Q: How does a binder grip a site where oily side chains lie among lysines, arginines and a few acids? It has to cover the nonpolar surface while accommodating both kinds of charge. The target is holo-[acyl-carrier-protein] synthase from Thermodesulfovibrio, and its partner is an 80-residue minibinder.

Target: MIEGIGVDIVAIERIKKMYEKFGRKFLERLFTEKEINYSFNHSNPFPHLAARFAAKEAIIKALKKPDGLNLKDIEIINSSDGSPVVKIGKIYNKKIFLSISHEKTHTVALALVVDVKS

Starting design: MNKAKVEARYEGNITYIKLIGENGNELEFKSSSSEAKVLAELLIEKAEEGDTFESLRSVVREYAALQPPGDYEILKDKLQ

Predicted starting complex, target first:
Amino acid sequence: MIEGIGVDIVAIERIKKMYEKFGRKFLERLFTEKEINYSFNHSNPFPHLAARFAAKEAIIKALKKPDGLNLKDIEIINSSDGSPVVKIGKIYNKKIFLSISHEKTHTVALALVVDVKS
Amino acid sequence: MNKAKVEARYEGNITYIKLIGENGNELEFKSSSSEAKVLAELLIEKAEEGDTFESLRSVVREYAALQPPGDYEILKDKLQ
Repeated sequence: MIEGIGVDIVAIERIKKMYEKFGRKFLERLFTEKEINYSFNHSNPFPHLAARFAAKEAIIKALKKPDGLNLKDIEIINSSDGSPVVKIGKIYNKKIFLSISHEKTHTVALALVVDVKS
Repeated sequence: MNKAKVEARYEGNITYIKLIGENGNELEFKSSSSEAKVLAELLIEKAEEGDTFESLRSVVREYAALQPPGDYEILKDKLQ
């Protein structure tokens, strides 16, 4: 049974500007160490950070009861084929489908949350 | 005086941020964005470090301009 759907669009410049103003403290409040390291292994880390941020926001919007769930509790990593994989530290008995798309200035993420206890 | 004060309040998923400066200068801002709580915490730290009202106001307005429509509202922006 579908619990919810979420969509979020993020200006890459938003992430960049906040990093420029607050430095690594900003990133550490929103992203895991793995996400930061992955992103900074690219010449331009900000599209990767923005994609992860949009994904986390979309997932939160798709959840009916996100109580106590912070953005850092959701980890977006890449599998060996490059596709995004969602890890959440809490057990929800749910399956999350995630799609991410981007262009030069913006990224969009869509999350579908399915309750697997039906 | 050149000291700024930052107050934050949270109601559900809404973060309210109030910047208070000299001579009745103030900015009130609310956002439903998940990272707005992080912004509030960082602004409080900046104010404790001695950042001015105008410096903090500039950050909030730049942040707001990069938000999707409907995710935020500037409730008051008073300059004397």

A: The design meets this site mainly with two helices. All structures and outcomes here are computed predictions about the interface, not measurements.

Q: Is the variant with glutamine in place of Leu39 and leucine in place of Glu62 a weaker or stronger partner?

A: Far weaker, it is predicted, with no reliable bound arrangement. Leu39, on the first helix, lay against target Phe22, and Glu62, on the second, formed a salt bridge with target Lys17. Either loss could be responsible. The starting design stays.

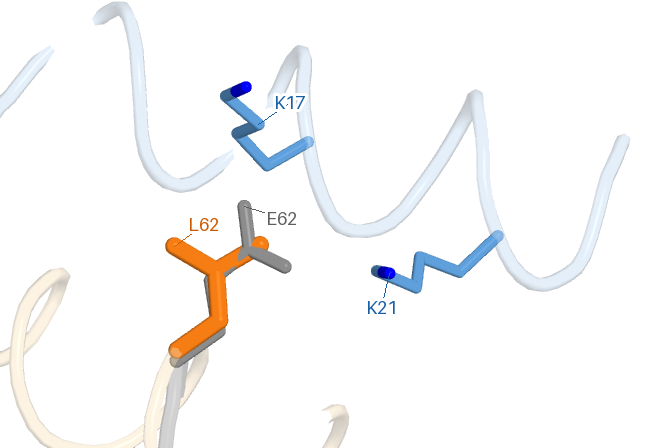
Leucine in place of Glu62, overlaid on the earlier pose near target Lys17 and Lys21, with the old side chain gray, the new orange and target residues blue. Only one of the repeated predictions is pictured each time, with dashes for its possible hydrogen bonds; the discussion ignores those that don't recur across predictions.

Q: Tell me if aspartate in place of Glu35 compromises binding.

A: It doesn't; predicted binding strengthens. Both acids pair with target Arg14 and touch Leu30 and Phe53, but the shorter aspartate no longer sits close to target Glu57, which probably eases repulsion. This becomes the running best.

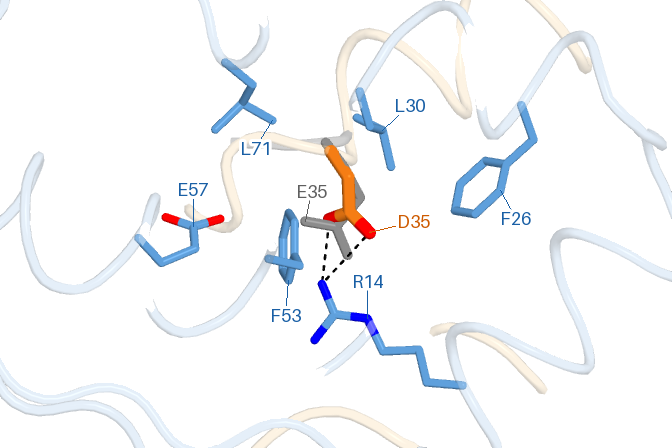
Aspartate in place of Glu35, with target Arg14, Leu30, Phe53 and Glu57.

Q: Rank leucine in place of Lys78 against the running best.

A: The running best is expected to bind far more strongly, and the variant cannot be placed with confidence. Lys78, on the binder's fourth strand, has no steady target contact, so the contacts don't explain this.

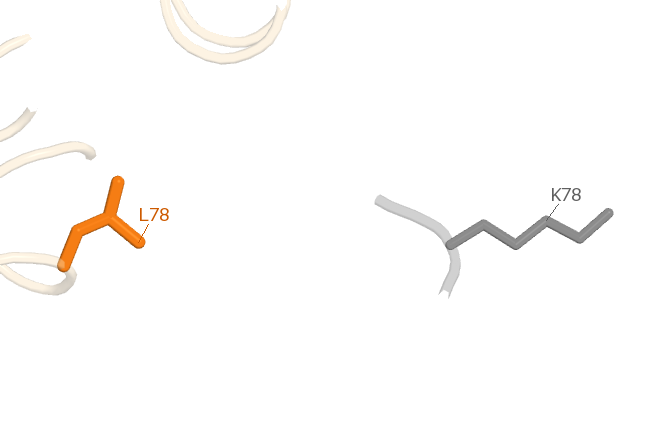
Leucine in place of Lys78, overlaid on the earlier pose, with no target residue nearby.

Q: Any binding benefit from leucine in place of Glu28?

A: No predicted benefit, no harm. This third-strand position makes no lasting target contact either way, though binder Leu66 gains one with target Lys17. The mutation is not kept.

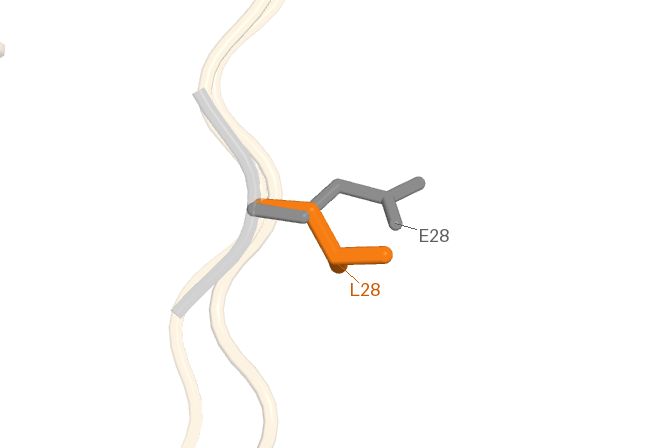
Leucine in place of Glu28, with no target residue nearby.

Q: Does isoleucine in place of Leu66 make a weaker or stronger partner?

A: Much weaker, by prediction. This second-helix residue keeps target Arg14 but trades Glu13 for Lys17. Binder Glu62 switches its salt bridge from target Lys17 to Lys21, and binder Gln67 loses target Arg14. Isoleucine branches nearer the backbone, which may unsettle the local fit.

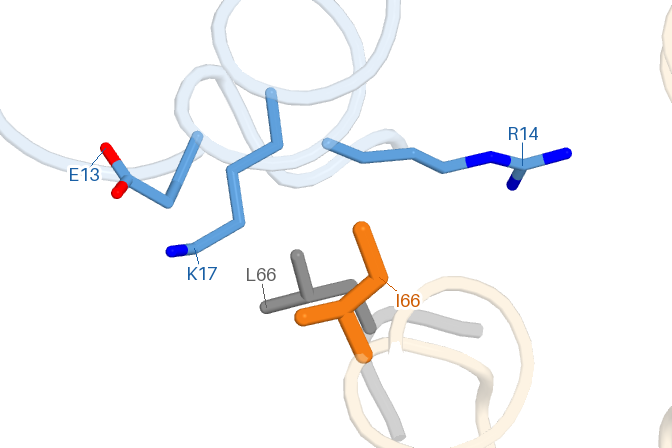
Isoleucine in place of Leu66, with target Glu13, Arg14 and Lys17.

Q: Tell me if asparagine in place of Leu39 compromises binding.

A: Yes, modelled binding suffers. The residue touches target Met18 instead of Phe22, and binder Gln67 loses target Arg14. A polar amide probably suits this oily patch poorly.

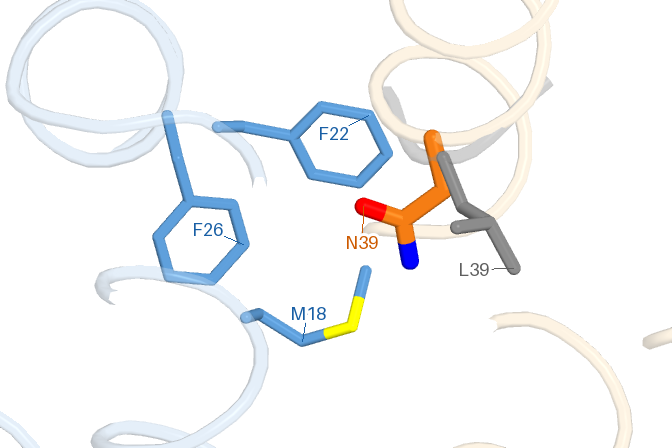
Asparagine in place of Leu39, with target Met18, Phe22 and Phe26.

Q: Rank glycine in place of Ser34, plus threonine in place of Val59, against the running best.

A: The variant is predicted to be stronger, and both mutations carry forward. On the first helix, glycine keeps the backbone hydrogen bond to target Glu57, giving up serine's other bond to it and the contact with target Leu71. On the second, threonine touches target Lys21 and Phe22 as valine did. Binder Leu66 gains target Lys17, while binder Leu43 loses Phe22. Neither mutation can be credited alone.

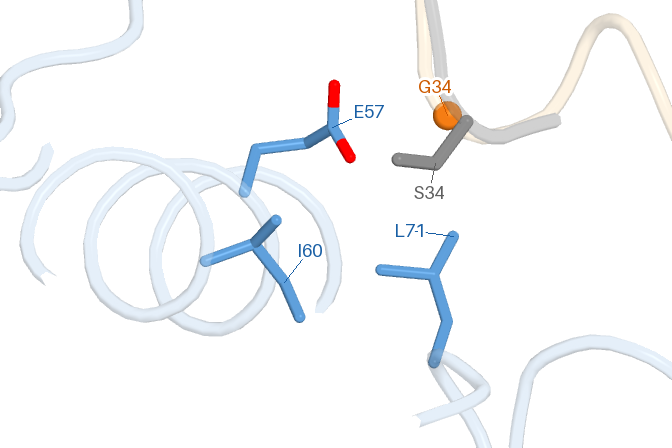
Glycine in place of Ser34, with target Glu57, Ile60 and Leu71.

Q: Any benefit now from glutamate back in place of Asp35?

A: None. It's a large predicted liability. The salt bridge to target Arg14 survives, but the longer acid again approaches target Glu57, and binder Ser33 loses its hydrogen bond to Arg14. That supports the repulsion reading.

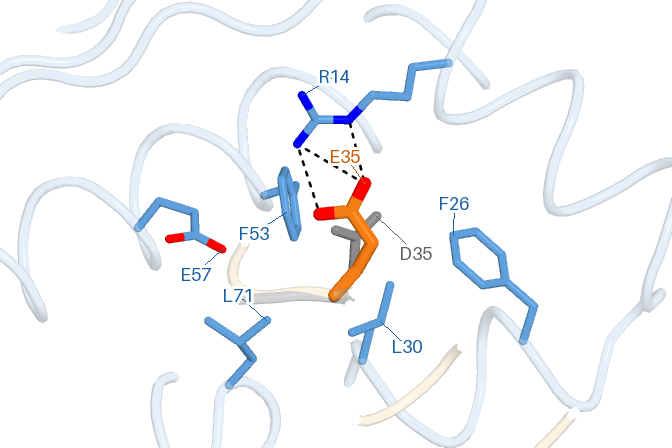
Glutamate in place of Asp35, with target Arg14, Leu30, Phe53 and Glu57.

Q: Is the variant with phenylalanine in place of Leu42 weaker or stronger?

A: Far weaker, as modelled. Leucine, on the first helix, nestles against target Phe22, Lys25 and Phe26; the ring keeps only the phenylalanines. Binder Val38 gains target Phe26, but binder Leu39, Lys46 and Leu66 lose target Met18, Phe22 and Glu13, respectively. The extra bulk may displace its neighbours.

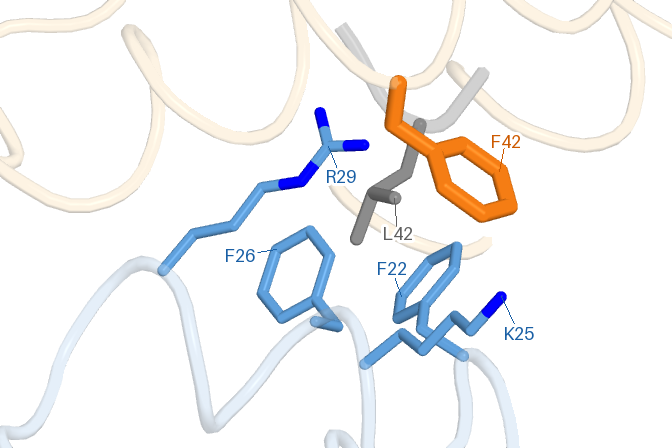
Phenylalanine in place of Leu42, with target Phe22, Lys25, Phe26 and Arg29.

Q: Tell me if glutamine in place of Leu66 compromises binding.

A: Yes, it is expected to. Glutamine keeps target Arg14 and Lys17 but loses Glu13. Charged side chains have nonpolar stems, which leucine probably covers better.

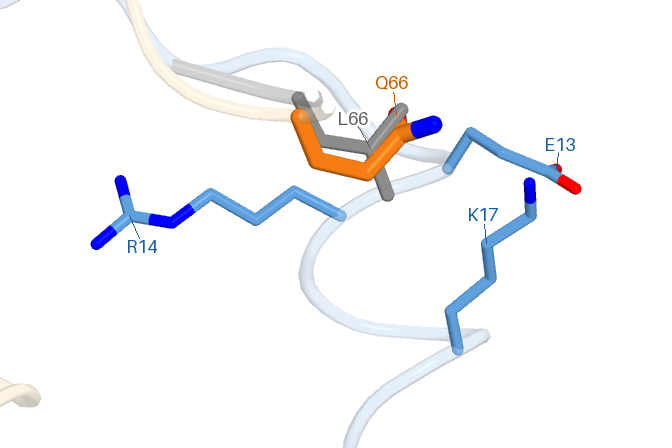
Glutamine in place of Leu66, with target Glu13, Arg14 and Lys17.

Q: Which binds more strongly, the variant with valine in place of Gln67 or the running best?

A: The variant, by prediction, so it becomes the running best. This loop position still rests on target Arg14. Binder Tyr63 gains contact with that arginine and binder Val38 with target Phe26, although binder Ser33 loses its hydrogen bond to Arg14. A compact nonpolar residue may let the helices settle better.

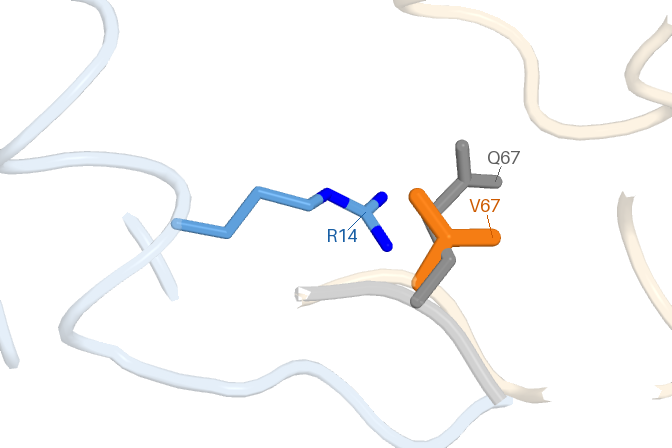
Valine in place of Gln67, with target Arg14.

Q: Any binding benefit from tyrosine in place of Thr59?

A: None; it's a computed liability. Tyrosine meets the same target Lys21 and Phe22. At target Arg14, binder Tyr63 loses contact while binder Ser33 regains its hydrogen bond, perhaps reflecting a shifted fit.

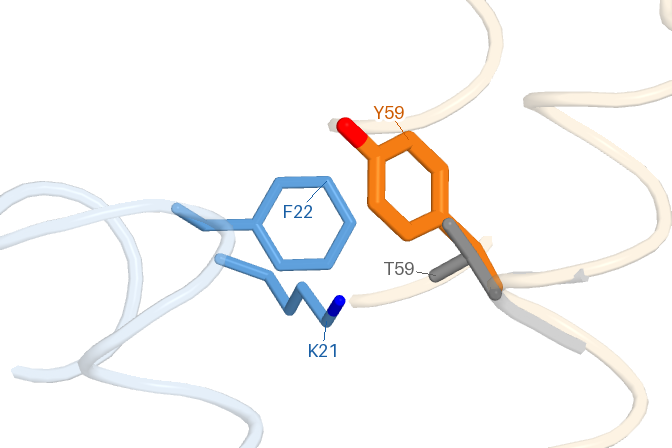
Tyrosine in place of Thr59, with target Lys21 and Phe22.

Q: With glutamate in place of Lys46 and glycine in place of Thr59, is the binder weaker or stronger?

A: Far weaker in the prediction, with no trustworthy docking. Both original residues touched target Phe22, and Thr59 also met target Lys21. Glycine removes a side chain and can loosen a helix, but the charge reversal could matter too.

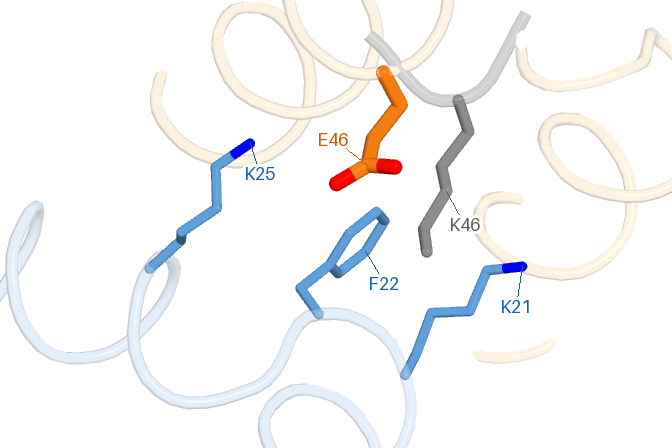
Glutamate in place of Lys46, with target Lys21, Phe22 and Lys25.

Q: Tell me if tyrosine in place of Gly34 compromises binding.

A: Yes, severely, according to the prediction, which finds no convincing complex. Glycine's backbone lay close enough to bond with target Glu57, so there is probably no room for a large ring.

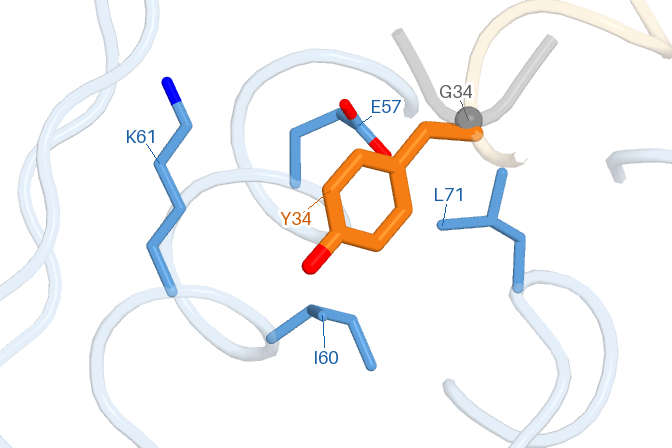
Tyrosine in place of Gly34, overlaid on the earlier pose, with target Glu57, Ile60, Lys61 and Leu71.

Q: Rank methionine in place of Leu43, plus glutamine in place of Leu66, against the running best.

A: The running best is predicted to bind more strongly. Binder position 43 only grazes target Phe22 either way. Glutamine keeps target Glu13 and Arg14 but loses Lys17, which binder Glu62 picks up, and binder Tyr63 loses Arg14. Glutamine was unfavourable alone, making it the likelier cause.

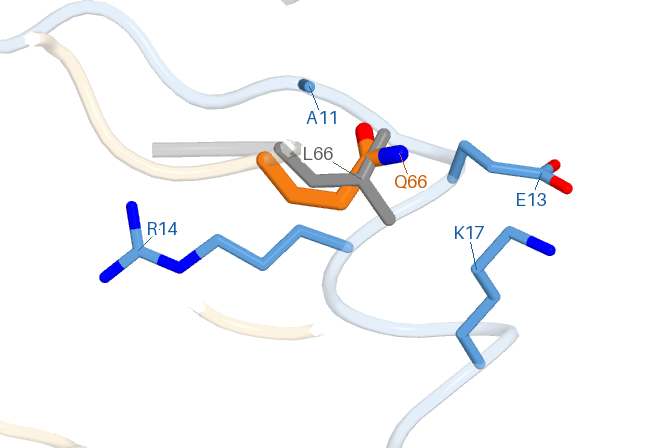
Glutamine in place of Leu66, with target Ala11, Glu13, Arg14 and Lys17.

Q: Any binding benefit from phenylalanine in place of Thr59?

A: Neither benefit nor harm is predicted, so threonine stays. The ring adds target Lys17 and Met18 to Lys21 and Phe22. Binder Asp51 pairs with target Lys21 and binder Ser33 bonds to target Arg14, while binder Val38 loses target Phe26. More contacts need not mean a better design.

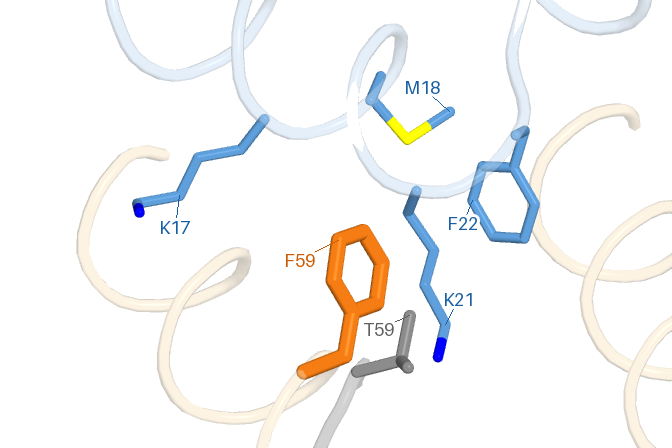
Phenylalanine in place of Thr59, with target Lys17, Met18, Lys21 and Phe22.

Q: Which design is best overall?

A: The one carrying Gly34, Asp35, Thr59 and Val67. Its interface is confidently modelled, and its predicted binding is far better than the start's.

Final design: MNKAKVEARYEGNITYIKLIGENGNELEFKSSSGDAKVLAELLIEKAEEGDTFESLRSTVREYAALVPPGDYEILKDKLQ

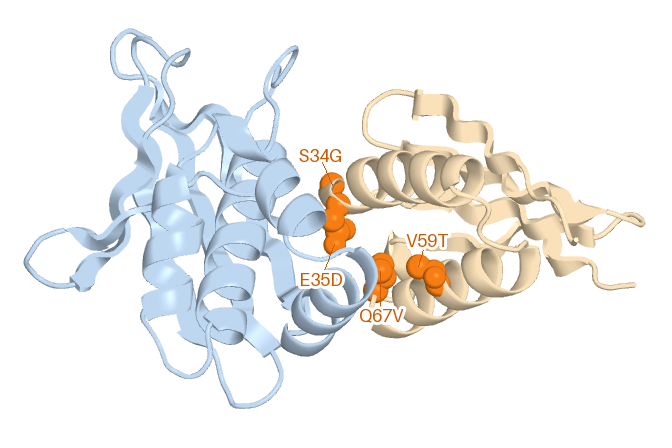
The final complex, with the target pale blue, the binder pale orange and side chains that differ from the start as orange spheres.

Q: What does this target want from a binder?

A: On the binder's first helix, the predictions favor a tiny residue at 34 and a short acid at 35, reaching target Arg14 while staying clear of Glu57. They favor leucines at 39 and 42 over the target's Met18, Phe22 and Phe26 patch. Binder Val38 adds packing, and binder Glu41 and Glu45 pair with the target's Lys25 and Arg29 edge, though these three positions are untested.

On the second helix and following loop, they favor leucine at 66 and valine at 67 against target Arg14, alongside binder Tyr63. Position 59 accepts threonine or phenylalanine better than tyrosine. They argue against rings at 34 and 42, a longer acid at 35, amides at 39 and 66, isoleucine at 66 and, for reasons the interface doesn't reveal, leucine at 78.